# Pairing a minibinder with an edge strand of a DUF5672 protein

The edge of a β-sheet poses a double chemical problem: its backbone groups need hydrogen-bond partners, while the hydrophobic side chains around it need cover from water. Here that edge belonged to a DUF5672 domain-containing protein from Rotaria, possibly represented by a single domain. All structures and rankings reflected a computational prediction of the interface, not laboratory measurements.

Target sequence: MTPLDFPRVDFTGSEHINLLLTSASFWHQVQGEKILYFQTDSAICSNSSYKLTDFLQYDFTGVPWHRGGSYNGGFSLRSRKKLLHLLESNRARYRLHETNEDVWLSRNLPHVNARIASTHVANKFSVESIYHPRPFAVHKPYFKVLSPVNMKLLCNGCPEVITISFYC

Starting binder: MSRRDRWLDALEEQLKKLLRAAARSDSSKTPGVVVFVVDDDDADEDDLAEFDRLLMEVMRKYNEAKRARR

The predicted pose of the binder on its target:
Amino acid sequence: MTPLDFPRVDFTGSEHINLLLTSASFWHQVQGEKILYFQTDSAICSNSSYKLTDFLQYDFTGVPWHRGGSYNGGFSLRSRKKLLHLLESNRARYRLHETNEDVWLSRNLPHVNARIASTHVANKFSVESIYHPRPFAVHKPYFKVLSPVNMKLLCNGCPEVITISFYC
Amino acid sequence: MSRRDRWLDALEEQLKKLLRAAARSDSSKTPGVVVFVVDDDDADEDDLAEFDRLLMEVMRKYNEAKRARR
């Protein structure tokens, strides 16, 4: 069995990521309980009102959307124990091509009593489409999801956005 | 090896991976992926504050290196 290489940048498309992150064998190879999953179209904010360890009480938090009910996982904090419990149980089965792993995981983790951050808490953790003045992080805060006014405000509160967007 | 030293070694290794992933992402349009393990087992409040500080130092280096390539 070949060990998985987390920094493999040749993951192509959402299908490979969906298969990897819903694989129990992948999560068994992870050497730790709390996992920060970081995509390079994210940035952590030095001016944040929050620290990563403020979110360790949650089994899952990601990037919230206005609709709620699920999260973007491109920047996410996850519990290995709860993910394995879900993936190895018969309570829900992931079906490739029906939805992305982050939506499926956040929707189904309650079946194993996972503590999922509320939309309000997740908005402190990371910003995509819902503005926060001093979030911990941002993920793909580009032109189609934030207003130009909110984008400018976000860049003031999180100067690191310039490393992932030129609309600062 | 102390907890702090283990954290620093792991974070510096992830920094190297982040820089390689960002360079490829710039040319391929596919974002790079890195996973940070947060080893909070038996960590007290002072330990967690130290982890937060080390993470922010690593991310500062990453962002500075990323800006320099642009």

The binder laid a strand along target residues Lys34 to Thr40, with two helices adding side-chain contacts. Each mutant was made from the incumbent, the best binder so far, and compared with it.

## 1. Positions 17, 36, 48 and 55

Lysine 17 to aspartate, phenylalanine 36 to isoleucine, leucine 48 to glutamate and leucine 55 to isoleucine together ranked far lower. Binder Phe36 had rested against target Leu36 and Phe38, and binder Leu55 against target Leu52. The mutant could not be placed reliably, leaving the cause unresolved.

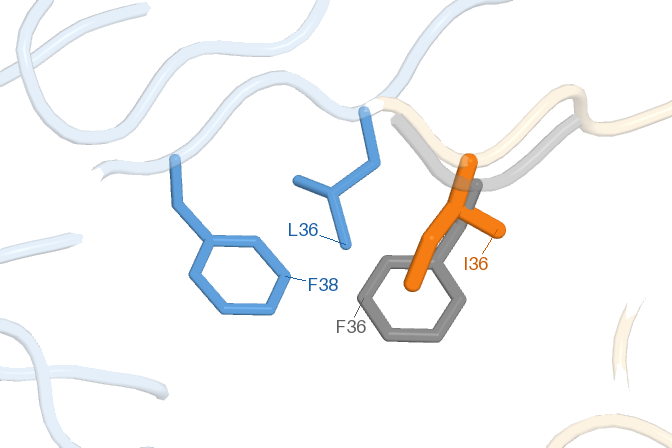
Phenylalanine 36 to isoleucine, with the old side chain gray, the new one orange, and target Leu36 and Phe38 blue. Here and below, any dashes link polar atoms that lie close in one sampled model; the description keeps to bonds found in a majority of the models.

## 2. Positions 32, 33, 36 and 67

Combining glycine 32 to glutamine, valine 33 to proline, phenylalanine 36 to leucine and arginine 67 to leucine lowered the rank. Binder positions 18 and 36 lost contact with target Phe38, which may have outweighed the new packing around binder Pro33.

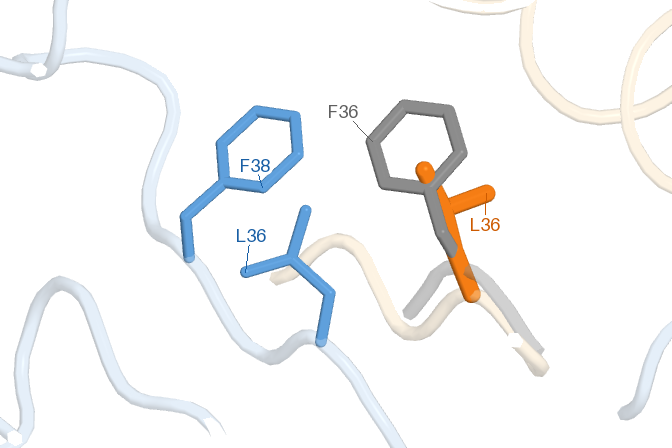
Phenylalanine 36 to leucine beside target Leu36 and Phe38.

## 3. Positions 32 and 48

The mutant with glycine 32 to glutamine and leucine 48 to valine ranked far lower. The mutated positions kept their contacts, but binder Asp52 lost its hydrogen bond to the backbone of target Thr53. Such modest changes did not explain the size of the drop.

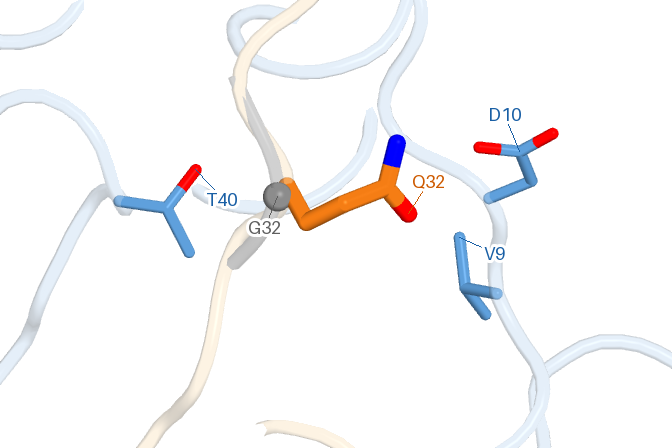
Glycine 32 to glutamine near target Val9, Asp10 and Thr40.

## 4. Positions 38 and 63

Valine 38 to isoleucine with asparagine 63 to serine ranked higher and became the incumbent. Binder Ile38 kept valine's contacts with target Lys34 and Leu56 and also reached target Ile35, Leu36 and Leu52, while binder Ser63 largely withdrew from target Glu160. Better filling of a hydrophobic recess was the likelier cause, although neither mutation was tested alone.

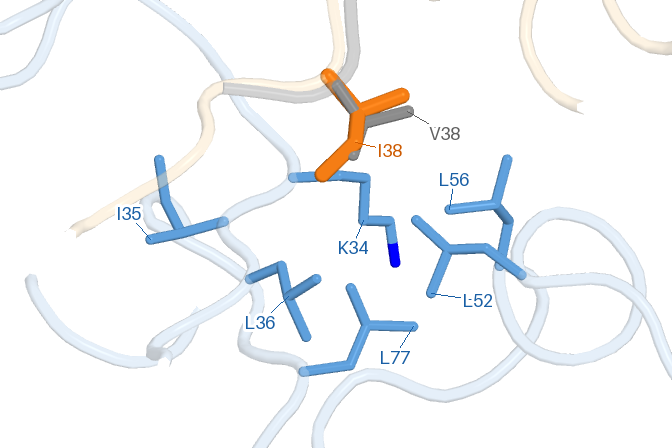
Valine 38 to isoleucine among target Lys34, Ile35, Leu36, Leu52 and Leu56.

## 5. Positions 33 and 62

With valine 33 to asparagine and tyrosine 62 to threonine, the design ranked far lower. The original side chains had covered target Tyr37 and Phe38, respectively. Small polar replacements plausibly suited those rings poorly, but no dependable complex emerged to confirm this.

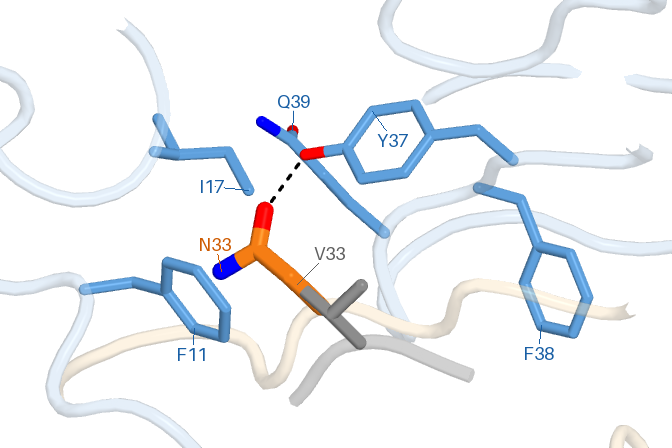
Valine 33 to asparagine near target Tyr37, Phe38 and Gln39.

## 6. Positions 6, 13, 18 and 62

A far lower rank followed arginine 6 to leucine, glutamate 13 to histidine, leucine 18 to asparagine and tyrosine 62 to phenylalanine. Of these binder residues, only Leu18 and Tyr62 had made steady contact, each with target Phe38. Making position 18 polar may have disrupted that cluster, though the mutant's placement was too uncertain to tell.

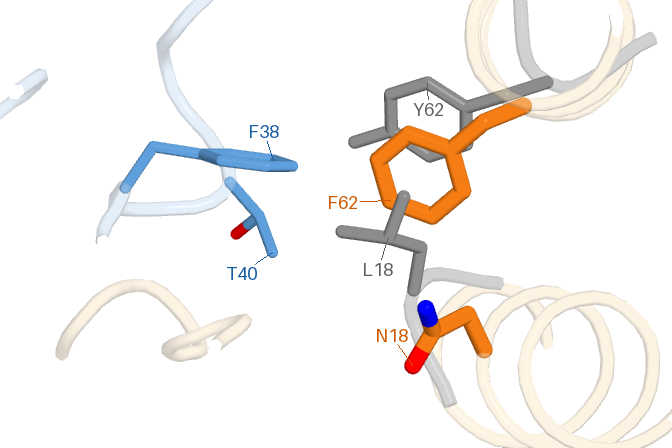
Tyrosine 62 to phenylalanine and leucine 18 to asparagine beside target Phe38 and Thr40.

## 7. Positions 33 and 66

Valine 33 to proline plus lysine 66 to arginine ranked lower. Arginine preserved lysine's contacts, but binder Gly32 lost its hydrogen bonds to target Thr40. The neighboring proline may have contributed, although those bonds had survived it in mutant 2.

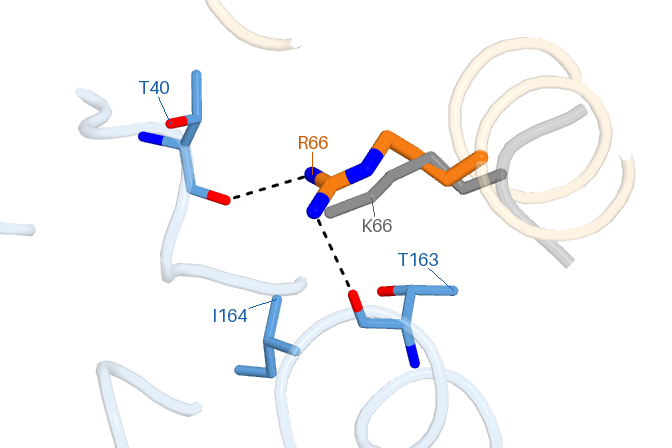
Lysine 66 to arginine near target Thr40, Thr163 and Ile164.

## 8. Positions 20, 35, 41 and 66

Arginine 20 to alanine, valine 35 to isoleucine, aspartate 41 to lysine and lysine 66 to arginine ranked higher, and all were carried forward. Binder Ile35 still touched target Ile35 but exchanged target Phe6 for Phe26 and Tyr37, perhaps a snugger hydrophobic fit. Binder Arg66 kept lysine's contacts, and positions 20 and 41 made no lasting ones, although the adjacent Asp40 now met target Leu56. No single mutation could be credited.

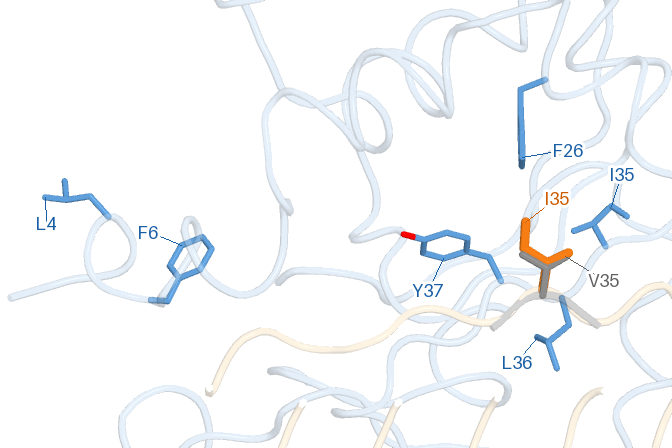
Valine 35 to isoleucine among target Phe6, Phe26, Ile35 and Tyr37.

## 9. Positions 32, 36, 45 and 67

Against the new incumbent, glycine 32 to glutamine, phenylalanine 36 to methionine, glutamate 45 to proline and arginine 67 to leucine ranked far lower. Contacts at the mutated positions persisted, yet binder Ile35 and Ile38 parted from target Ile35, suggesting a less well seated strand.

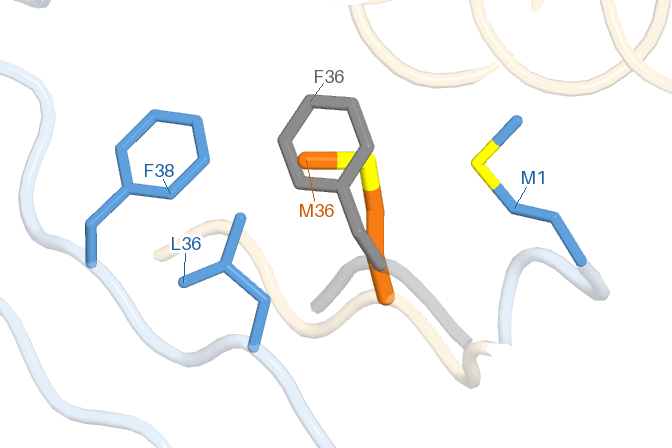
Phenylalanine 36 to methionine beside target Met1, Leu36 and Phe38.

## 10. Positions 34, 35, 36 and 67

The design ranked lower with valine 34 to alanine, isoleucine 35 to glutamate, phenylalanine 36 to leucine and arginine 67 to proline. Backbone pairing survived, but binder Glu35 lost target Phe26, binder Leu36 lost phenylalanine's packing, and binder Ile38 gave up much of its own. Pairing alone apparently could not sustain the rank.

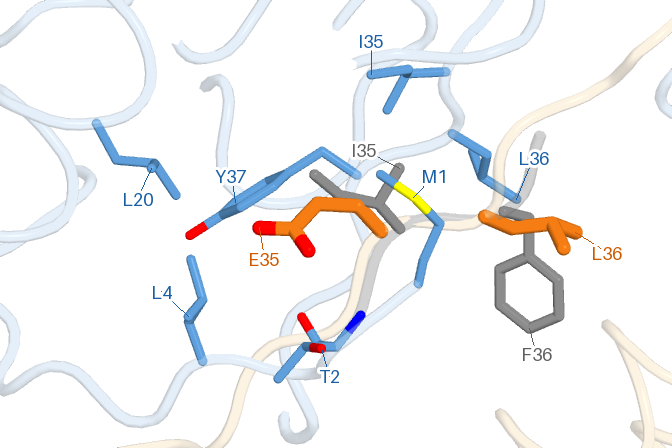
Isoleucine 35 to glutamate and phenylalanine 36 to leucine near target Leu4, Ile35, Leu36 and Tyr37.

## 11. Positions 36 and 37

Phenylalanine 36 to leucine with valine 37 to proline ranked far lower. The leucine no longer reached target Phe38, and binder positions 35, 37 and 38 all lost target Ile35. Proline restricts the backbone and lacks an amide hydrogen, so it may have distorted the strand.

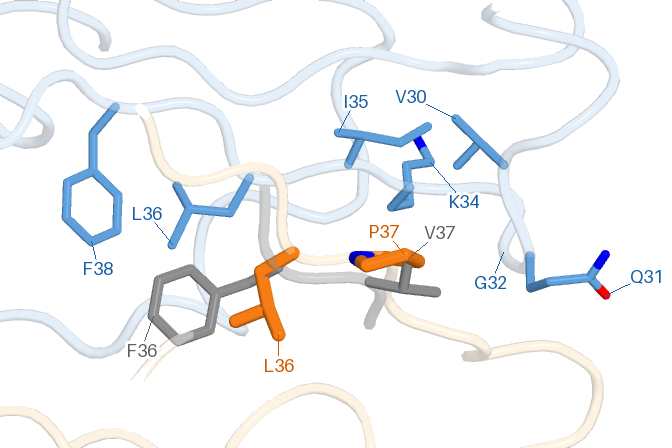
Valine 37 to proline and phenylalanine 36 to leucine beside target Val30, Gln31, Ile35, Leu36 and Phe38.

## 12. Positions 31, 33, 35 and 67

Proline 31 to histidine, valine 33 to isoleucine, isoleucine 35 to valine and arginine 67 to aspartate sent the rank far lower. The replaced residues had touched target Asp41, Tyr37, Phe26, Ile35 and Ile162. No trustworthy arrangement was predicted, so contacts could not explain the fall.

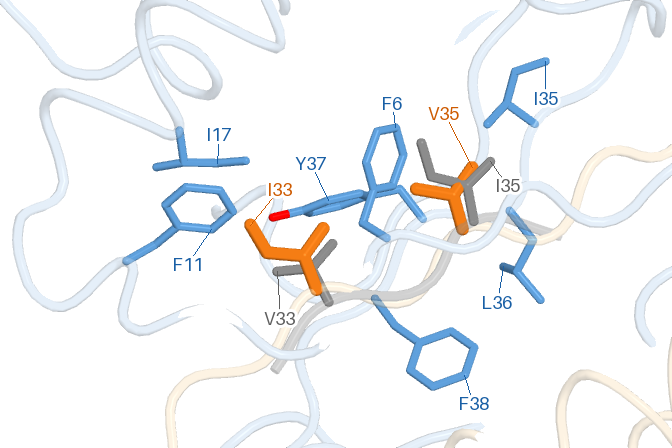
Isoleucine 35 to valine and valine 33 to isoleucine near target Phe6, Ile35 and Tyr37.

## 13. Positions 33, 34, 66 and 70

Valine 33 to tyrosine, valine 34 to alanine, arginine 66 to methionine and arginine 70 to lysine ranked about level, and the incumbent stayed. Binder Tyr33 kept target Tyr37, added Ile17, Leu20 and Gln39, and hydrogen-bonded to target His16. The arginines' hydrogen bonds to the target backbone disappeared, so gains and losses may have canceled.

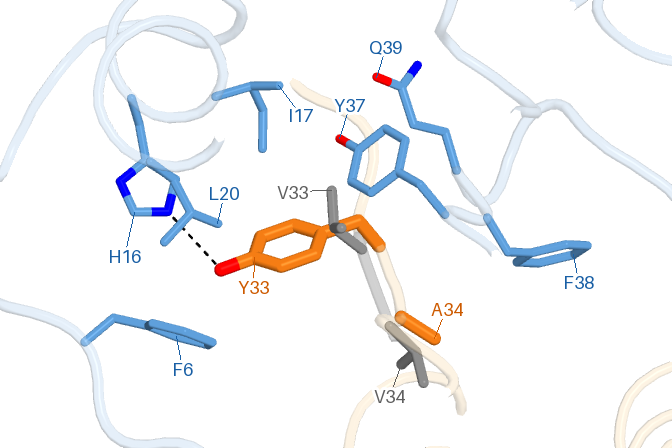
Valine 33 to tyrosine and valine 34 to alanine near target His16, Ile17, Leu20, Tyr37 and Phe38.

## 14. Positions 33, 38, 55 and 66

The combination of valine 33 to alanine, isoleucine 38 to valine, leucine 55 to isoleucine and arginine 66 to glutamine ranked far lower. Binder Val38 lost target Ile35, Leu36 and Leu56, binder Ile55 left target Leu52, and binder Gln66 lacked arginine's hydrogen bonds. These losses probably added up.

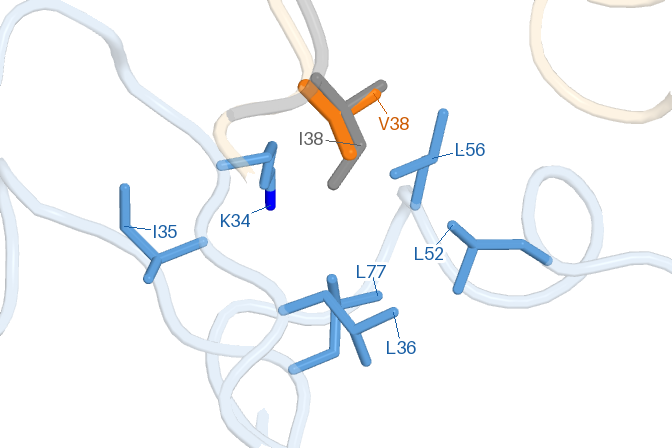
Isoleucine 38 to valine among target Lys34, Ile35, Leu36, Leu52 and Leu56.

## 15. Positions 31, 32, 35 and 70

After proline 31 to serine, glycine 32 to aspartate, isoleucine 35 to methionine and arginine 70 to asparagine, the design ranked far lower. Methionine kept isoleucine's partners and added target Trp27. The cost more plausibly came from reduced hydrogen bonding to target Thr40 and from binder Asn70 only grazing target Ile162 and Thr163, which arginine had held.

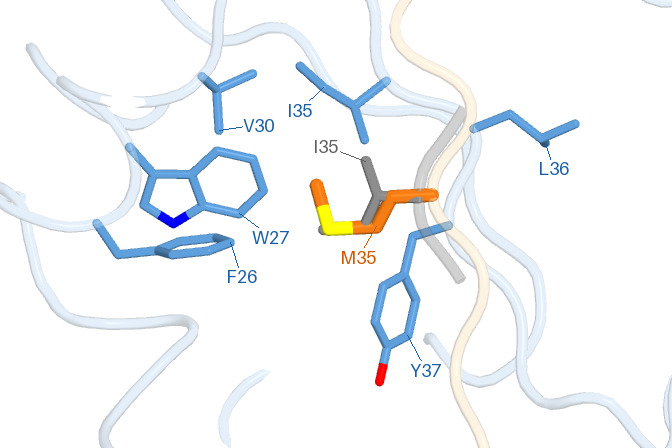
Isoleucine 35 to methionine among target Phe26, Trp27, Ile35 and Tyr37.

## 16. Positions 22, 29, 32 and 37

Alanine 22 to valine, lysine 29 to arginine, glycine 32 to arginine and valine 37 to proline ranked far lower. As in mutant 11, binder positions 35, 37 and 38 lost target Ile35, again casting suspicion on proline. Binder positions 22 and 25 also let go of target Thr40.

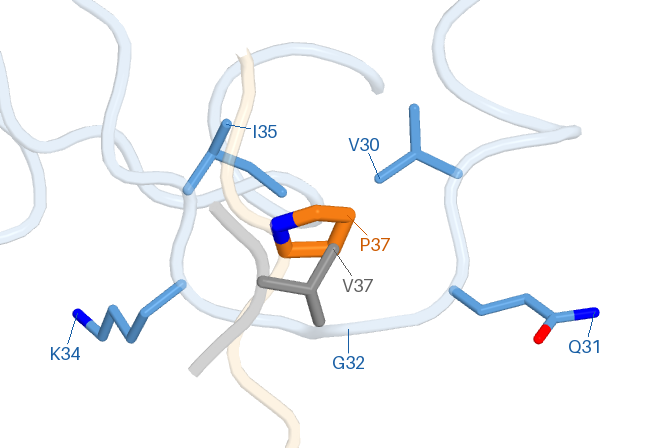
Valine 37 to proline near target Val30, Gln31, Gly32 and Ile35.

## What the predictions favored

Mutant 8 was best overall and ranked higher than the start. It carried arginine 20 to alanine, valine 35 to isoleucine, valine 38 to isoleucine, aspartate 41 to lysine, asparagine 63 to serine and lysine 66 to arginine, and its interface was predicted with confidence.

Final binder: MSRRDRWLDALEEQLKKLLAAAARSDSSKTPGVVIFVIDDKDADEDDLAEFDRLLMEVMRKYSEARRARR

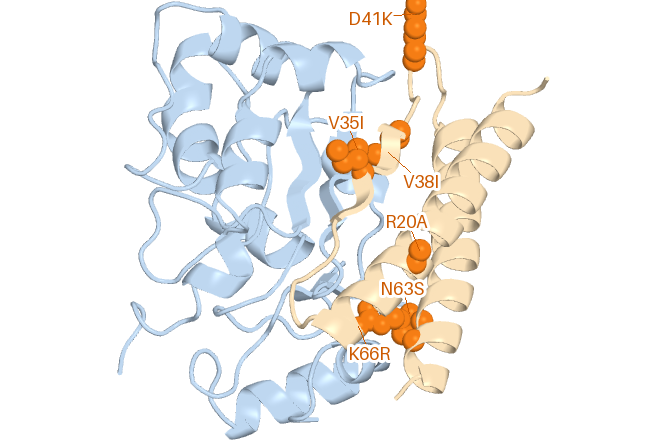
The final complex, with the target pale blue, the binder pale orange and side chains differing from the start as orange spheres.

The predictions favored backbone pairing from binder positions 32, 34, 36 and 38 to target Thr40, Phe38, Leu36 and Lys34, backed by close hydrophobic packing. Isoleucine at binder positions 35 and 38 accompanied the gains, though always with other mutations. Binder Leu18, Phe36, Met59 and Tyr62 gave target Phe38 a largely nonpolar cover. Binder Asp52, Arg66 and Arg70 supplied hydrogen bonds to the target backbone, although the arginines were replaceable in a mutant that also carried Tyr33.

The predictions disfavored mutants with proline in the binder strand, polar replacements at binder positions 18 or 35, asparagine at 33, or any replacement of binder Gly32 or Phe36. Each of these cautions came from combined mutations, so none was established alone.